# Substitutions in a nanobody against a YgiT-type zinc finger protein

The target was the YgiT-type zinc finger protein of Xaviernesmea rhizosphaerae: MLAKAPRLSTANEFGALIRVRCHGCRTRRHYRPLDLIAVFDNIPVLDLAPRFRCQKCSSAEFVQAEIWLPWPNEWPGLEIRELVRVDTVRRPVWKDVKV

The starting nanobody, numbered sequentially along its chain, was: EVQLVESGGGLVQPGGSLRLSCAASGSTVIFIIMAWYRQAPGKGRELVAGIKITGDTNYADSVKGRFTISRDNAKNTLYLQMNSLRPEDTAVYYCAFIEKLRPPSALFDYWGQGTLVTVSS

The two are predicted to dock like this:
């Protein structure tokens, strides 16, 4: 039985994928757990949904993320959204001081 | 080393019931997918039922409503309850387990030796 709140690393240990879907638009995407760790760190899978927006309706309201284990007959032709890179941006923090 | 041993097969009349068991020995490995396959004489091996560690199940259309797959994690044992058996259910039944999905492979890691189920008058 899976842990109560499995993390992305748990999915990776099983060779599983992460399925992110929008129930309203019936869209879905599959991600490698290591790619999501590179973006969000090793968080619980349940915490992923607020980080996503449906590309069709631009809403997080119906987004769900789960560990997904393909049945053997589901592997051929499976589409995976693959991480290309993570860009770093500079965000300045300012403080006023008196000389 | 993991070994799968099926049991519970035998001869049964149409309409009868059997319960198959598949015990994994030799390890405390966690299996993420467990399944029953069957092979009738002169036919290919076909999926009967599968269960994922998440609890999701899948059944062949020909057995839906009659067969129930289940597992006991404490005993590392897979079960198949077969009710309302028909002569077309006659086959050698095999259990198969996946420990870890290994791209690009979708093959089961371990297979049992099989147990014969014969349904006839």
């Amino acid at each position: 039985m899976l842990a109560k709140a499995p993390r992305l690393s748990t999915a990776n240990e099983f060779g599983a994928l992460i399925r992110v879907r929008c129930h309203g638009c019936r869209t879905r995407r599959h991600y490698r757990p290591l790619d999501l760790i590179a973006v969000f760190d090793n968080i619980p899978v349940l915490d992923l949904a607020p980080r996503f927006r449906c590309q069709k309706c631009s809403s997080a309201e119906f987004v769900q993320a789960e560990i997904w284990l393909p049945w053997p007959n589901e592997w051929p032709g499976l589409e995976i959204r693959e991480l290309v890179r993570v860009d770093t941006v500079r965000r300045p923090v300012w403080k006023d001081v008196k000389v | 080393e993991v070994q799968l041993v099926e049991s519970g097969g035998g001869l049964v009349q149409p309409g009868g019931s059997l319960r198959l068991s598949c015990a994994a020995s030799g390890s405390t490995v966690i299996f993420i997918i467990m399944a029953w396959y069957r092979q009738a004489p002169g036919k290919g091996r076909e999926l009967v039922a599968g269960i994922k560690i998440t609890g999701d199940t899948n059944y062949a259309d020909s057995v839906k409503g009659r067969f129930t797959i289940s597992r006991d994690n404490a005993k590392n044992t897979l079960y198949l309850q077969m009710n309302s058996l028909r002569p077309e259910d006659t086959a050698v039944y095999y259990c198969a387990f996946i420990e870890k999905l290994r791209p690009p492979s979708a093959l089961f890691d371990y297979w049992g030796q099989g147990t014969l189920v014969t349904v006839s008058s």

All structures and outcomes below were computed rather than measured, and real binding may differ.

## Round 1: proline 104 to threonine

Under this CDR3 substitution, interaction with the target was predicted to be essentially unaffected. Neither residue made a lasting contact, which probably explains the indifference. The starting design remained the parent sequence.

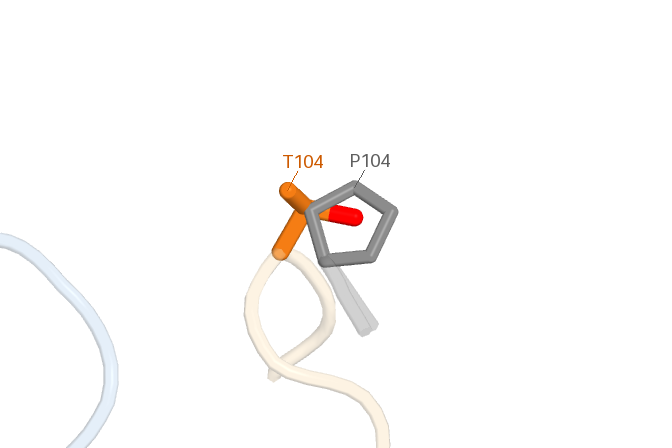
Proline 104 to threonine, old side chain gray and new orange, with no target residue (otherwise blue) near enough to draw. Dashes in these pictures mark polar contacts in a single prediction; the discussion ignores those that don't recur across predictions.

## Round 2: isoleucine 32 to leucine, isoleucine 98 to threonine, leucine 101 to glutamine

Together, these substitutions decreased the binder's predicted affinity and left no reliable pose. Binder Ile32 had rested against target Phe14 and Leu69, and Leu101 against target Gly15, Leu69, Pro70 and Trp75. Polar glutamine may have suited that hydrophobic surface poorly, though its effect was not isolated.

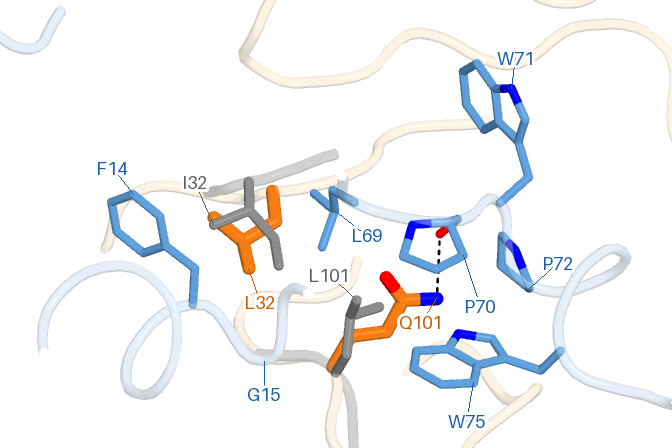
Leucine 101 to glutamine and isoleucine 32 to leucine, with target Phe14, Leu69 and Trp75.

## Round 3: alanine 106 to glycine

If tested, this variant was expected to come out ahead of the parent sequence, which it replaced. Losing the methyl group loosened contact with target Pro72 and Trp75, but glycine's flexibility may have let CDR3 resettle. Binder Lys100 gained a salt bridge to target Glu13, while Pro104 reached target Trp75 and Ile33 target Leu69. In exchange, binder Leu101 lost some packing and its backbone hydrogen bond to target Phe14.

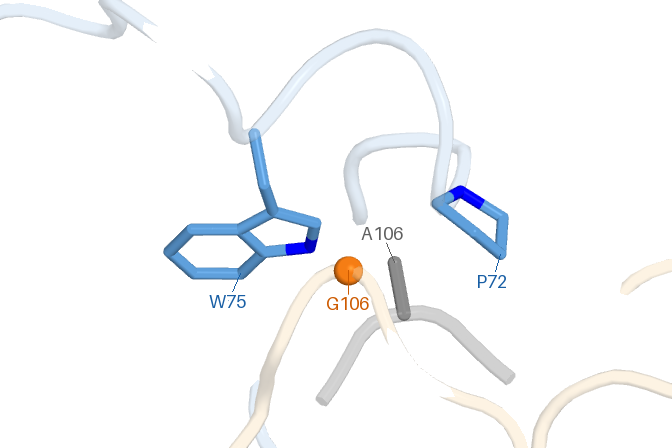
Alanine 106 to glycine, with target Pro72 and Trp75.

## Round 4: asparagine 58 to serine, lysine 100 to arginine, serine 105 to aspartate

Once these substitutions were introduced, the modelled interaction weakened. Binder Arg100 lay against target Phe14, giving up lysine's salt bridge to Glu13. Binder Ser58 still met target Trp71, and Asp105 found no stable partner. The lost bridge was one possible cause.

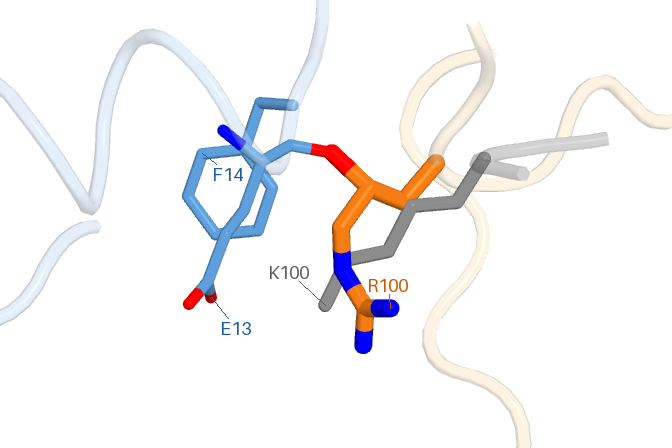
Lysine 100 to arginine, with target Glu13 and Phe14.

## Round 5: isoleucine 53 to phenylalanine

This CDR2 substitution was predicted to weaken binding. The aromatic ring kept isoleucine's contact with target Phe14 and also reached Leu2 and Leu69, so the contacts did not explain the decline.

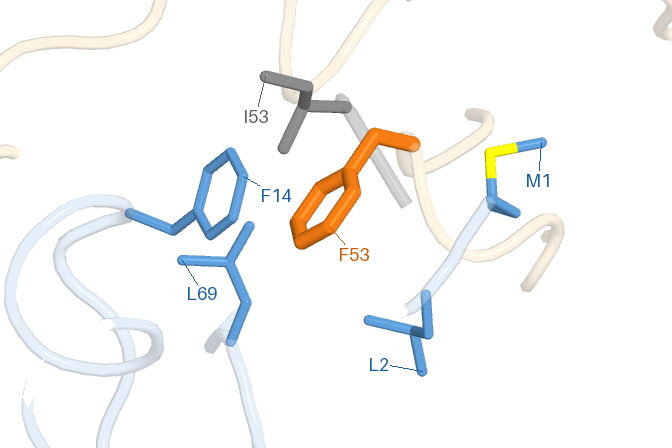
Isoleucine 53 to phenylalanine, with target Met1, Leu2, Phe14 and Leu69.

## Round 6: isoleucine 51 to arginine, aspartate 56 to threonine, proline 104 to leucine

Under this variant, the computed interaction was disfavoured. Binder positions 51 and 56 still only grazed target Trp71, but Leu104 lost proline's contacts with target Gly15 and Trp75. The salt bridge to target Glu13 and some packing on Leu69 also disappeared, while binder Leu101 recovered its backbone hydrogen bond, suggesting a less favourable loop arrangement.

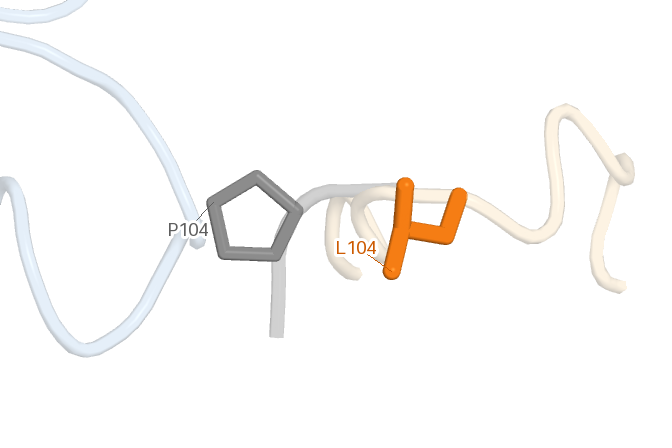
Proline 104 to leucine, with the earlier binder superimposed on the new pose.

## Round 7: asparagine 58 to tryptophan

Within the binder, this substitution greatly decreased predicted affinity. Asparagine had sat against target Trp71, whereas the variant could not be placed with confidence. The site probably lacked room for a second bulky indole ring.

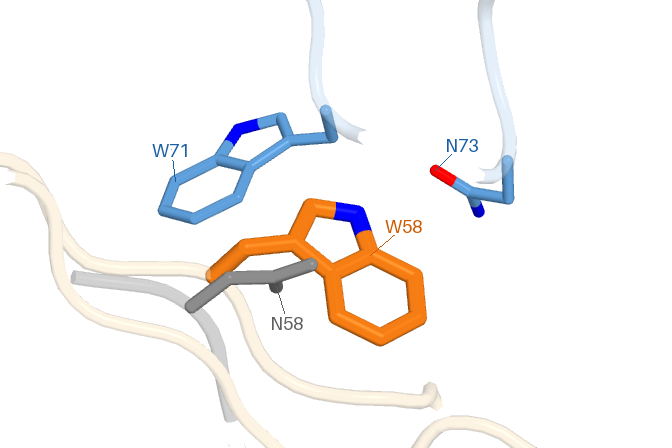
Asparagine 58 to tryptophan, with target Trp71 and Asn73.

## Round 8: glycine 50 to phenylalanine, asparagine 58 to arginine

This pair was expected to fall far behind the parent sequence, and no dependable pose emerged. Binder Gly50 had skirted target Trp71 and Asn58 had leaned on it, so enlarging both plausibly crowded that ring.

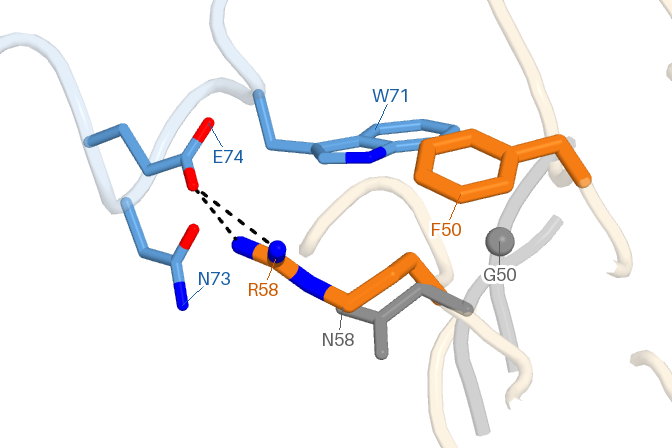
Glycine 50 to phenylalanine and asparagine 58 to arginine, with target Trp71, Asn73 and Glu74.

## Round 9: isoleucine 32 to valine, isoleucine 98 to tyrosine

Once both were introduced, the modelled interaction strengthened greatly, and the variant became the parent sequence. Binder Val32 retained target Phe14 and Leu69, while Tyr98 packed against target Pro72, which isoleucine had scarcely reached. Aromatic rings pair well with proline, although neither substitution was tried alone.

Elsewhere, binder Thr54 gained target Phe14 and Phe108 left target Pro72. Binder Lys100 traded its salt bridge for a hydrogen bond to the backbone of target Asn12.

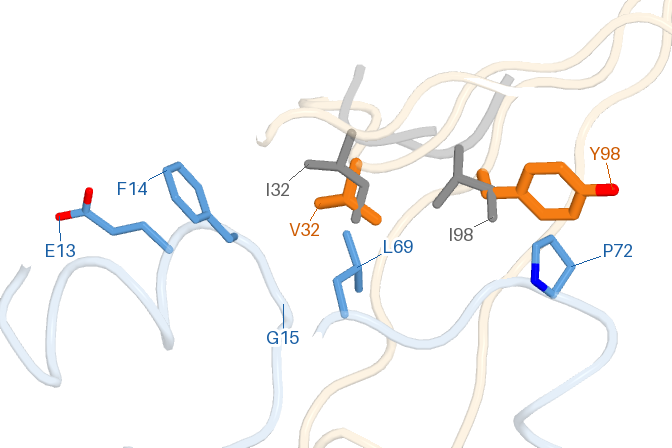
Isoleucine 32 to valine and isoleucine 98 to tyrosine, with target Phe14, Leu69 and Pro72.

## Round 10: threonine 57 to tryptophan, proline 104 to threonine, serine 105 to glycine

In our computational screen, these substitutions were predicted to strengthen binding, and all were carried forward. Binder Thr104 kept proline's packing and backbone hydrogen bond with target Arg32, but exchanged target Trp75 for Leu17. Binder Trp57 and Gly105 made only glancing contacts. Threonine may have mattered now that position 104 reached the target, unlike in round 1, but its share remained unresolved.

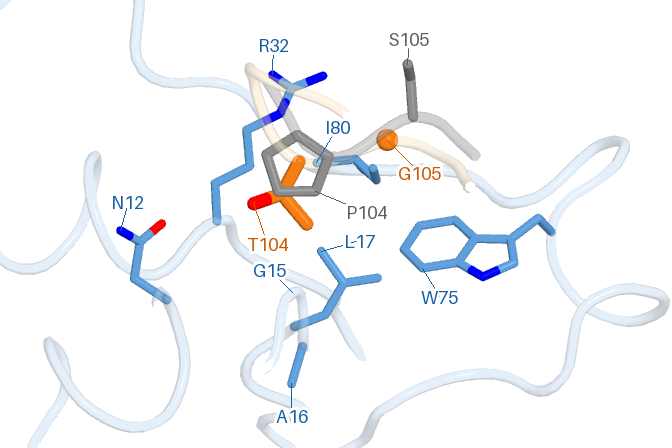
Proline 104 to threonine and serine 105 to glycine, with target Leu17, Arg32 and Trp75.

## Round 11: isoleucine 33 to methionine, asparagine 58 to aspartate, tyrosine 98 to phenylalanine

Under this variant, interaction was predicted to be disfavoured. Each position kept its partners among target Leu69, Trp71 and Pro72, so the contacts offered no explanation. Methionine's flexibility, aspartate's charge or the missing hydroxyl might have contributed.

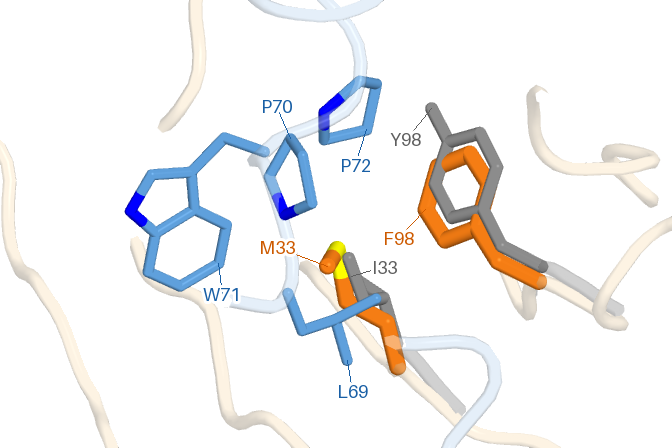
Isoleucine 33 to methionine and tyrosine 98 to phenylalanine, with target Leu69, Trp71 and Pro72.

## Round 12: lysine 52 to valine, isoleucine 53 to tryptophan, asparagine 58 to phenylalanine

These CDR2 substitutions sharply decreased the binder's computed affinity and left its placement uncertain. Valine could not reproduce the hydrogen bond from binder Lys52 to the backbone of target Leu69. Aromatic residues at binder positions 53 and 58 had also already fared poorly alone.

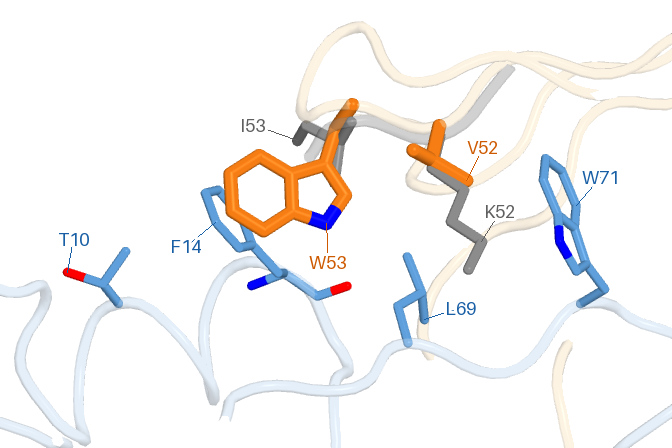
Lysine 52 to valine and isoleucine 53 to tryptophan, overlaid on the earlier pose, with target Phe14, Leu69 and Trp71.

## Round 13: glycine 50 to serine, leucine 107 to methionine

If tested, this variant was expected to trail the parent sequence by a wide margin. Binder Ser50 now pressed on target Trp71, and Met107 added target Leu69 to Pro72 and Trp75, while binder Val32 lost that same leucine. Crowding was possible, but the contacts hardly accounted for so large a decline.

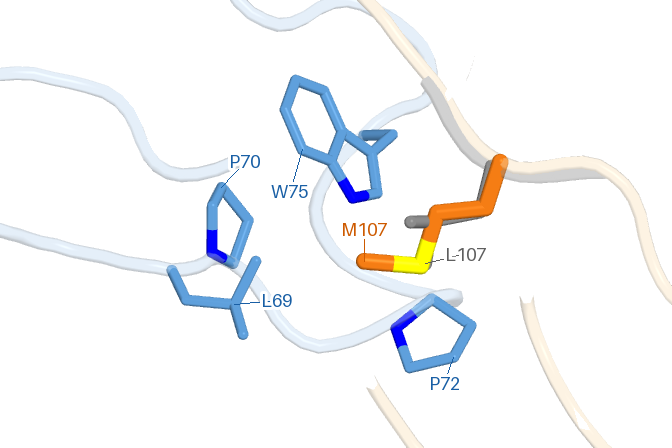
Leucine 107 to methionine, with target Leu69, Pro72 and Trp75.

## Round 14: isoleucine 33 to lysine, leucine 107 to phenylalanine

Once these were introduced, the predicted interaction weakened severely, with no trustworthy pose. Binder Ile33 had nestled among target Leu69, Trp71 and Pro72, where burying a charge would probably be costly. Phenylalanine may also have fitted less well than leucine against target Pro72 and Trp75.

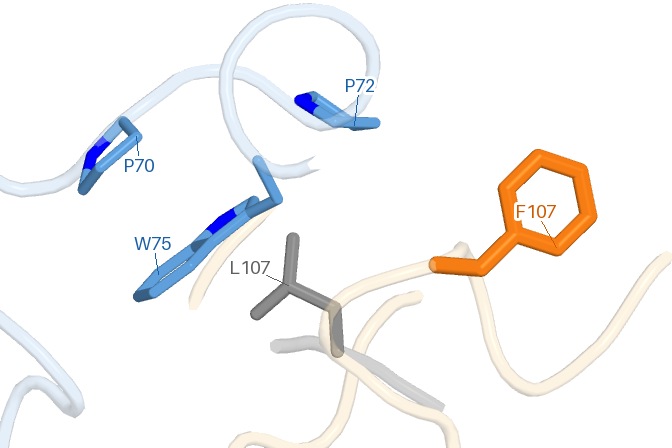
Leucine 107 to phenylalanine, overlaid on the earlier pose, with target Pro70, Pro72 and Trp75.

## Round 15: valine 32 to isoleucine, tyrosine 98 to glycine, threonine 104 to proline

This combination was predicted to weaken binding greatly, and the complex could not be modelled reliably. Two substitutions restored residues that earlier parent sequences had accommodated, so suspicion fell, without proof, on removing the tyrosine ring from target Pro72.

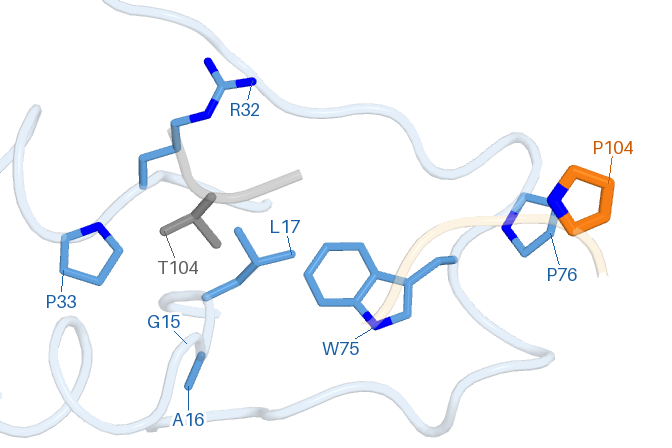
Threonine 104 to proline, overlaid on the earlier pose, with target Leu17, Arg32 and Trp75.

## Round 16: glycine 50 to tyrosine, lysine 52 to valine

Under this pair, the modelled interaction was strongly disfavoured and its geometry uncertain. Tyrosine added bulk where glycine had bordered target Trp71, and valine removed the amine that had bonded to the backbone of target Leu69. Either could have been responsible.

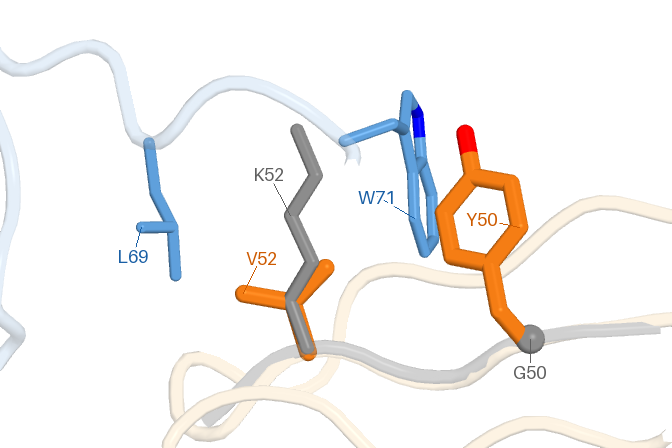
Glycine 50 to tyrosine and lysine 52 to valine, overlaid on the earlier pose, with target Leu69 and Trp71.

## Round 17: glycine 105 to glutamate, leucine 107 to tyrosine

Within the binder, these substitutions greatly decreased expected affinity. Tyr107 gained hydrogen bonds to target Trp75 and the Pro70 backbone, while binder Glu105 held no persistent contact. However, binder Thr54, Lys100 and Thr104 lost their respective links to target Phe14, Asn12 and Leu17, suggesting that local gains came at the expense of the neighbouring patch.

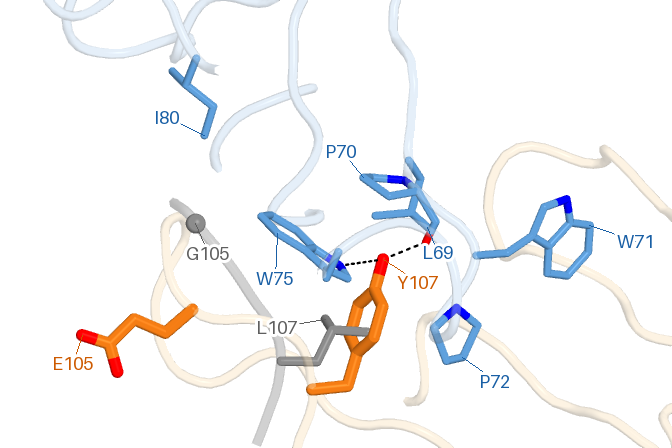
Glycine 105 to glutamate and leucine 107 to tyrosine, with target Pro70, Pro72 and Trp75.

## Round 18: lysine 100 to arginine

This variant was expected to come out about level with the parent sequence, which was retained. Arginine preserved the hydrogen bond to the backbone of target Asn12 and the packing on Gly15, and its added contact with Glu13 brought no evident benefit.

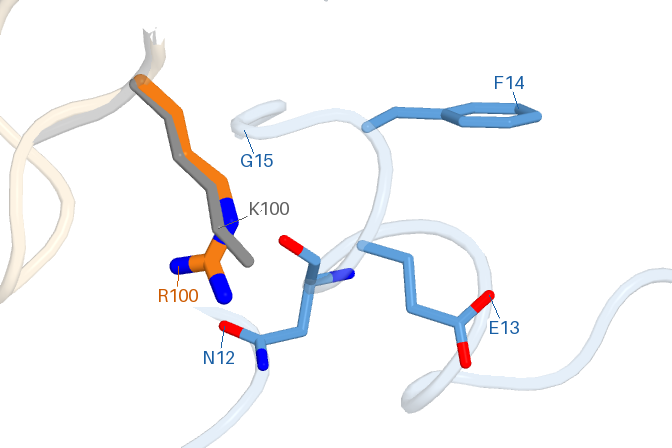
Lysine 100 to arginine, with target Asn12, Glu13, Phe14 and Gly15.

## The final design and the target's preferences

The best design came from round 10: EVQLVESGGGLVQPGGSLRLSCAASGSTVIFVIMAWYRQAPGKGRELVAGIKITGDWNYADSVKGRFTISRDNAKNTLYLQMNSLRPEDTAVYYCAFYEKLRPTGGLFDYWGQGTLVTVSS

It carried Val32, Trp57, Tyr98, Thr104, Gly105 and Gly106, and was predicted to bind far better than the starting nanobody, through a confidently modelled interface.

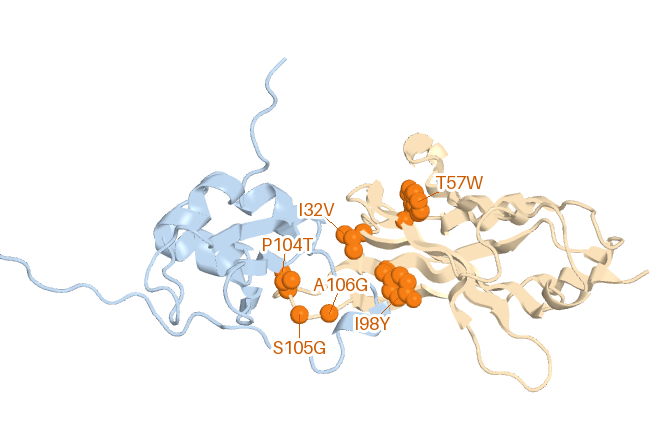
The final complex, target pale blue and binder pale orange, with substituted side chains as orange spheres.

The predictions favoured aliphatic binder residues over the target's hydrophobic surface: Val32 and Ile53 on target Phe14, Ile33 among target Leu69, Trp71 and Pro72, and Leu107 on target Pro72 and Trp75. They also favoured glycine at binder position 106 and, together with Val32, a tyrosine at 98 against target Pro72. Polar anchoring came from binder Lys52 to the target's Leu69 backbone, lysine or arginine at 100 to its Asn12 backbone, and the Thr104 backbone to its Arg32.

The predictions disfavoured aromatic residues at binder positions 53 and 58, with compact Asn58 preferred beside target Trp71. Replacing binder Ile33, Gly50, Lys52 or Leu107 also appeared best avoided, although these were changed only in combination. Additional contacts alone did not reliably improve predicted binding.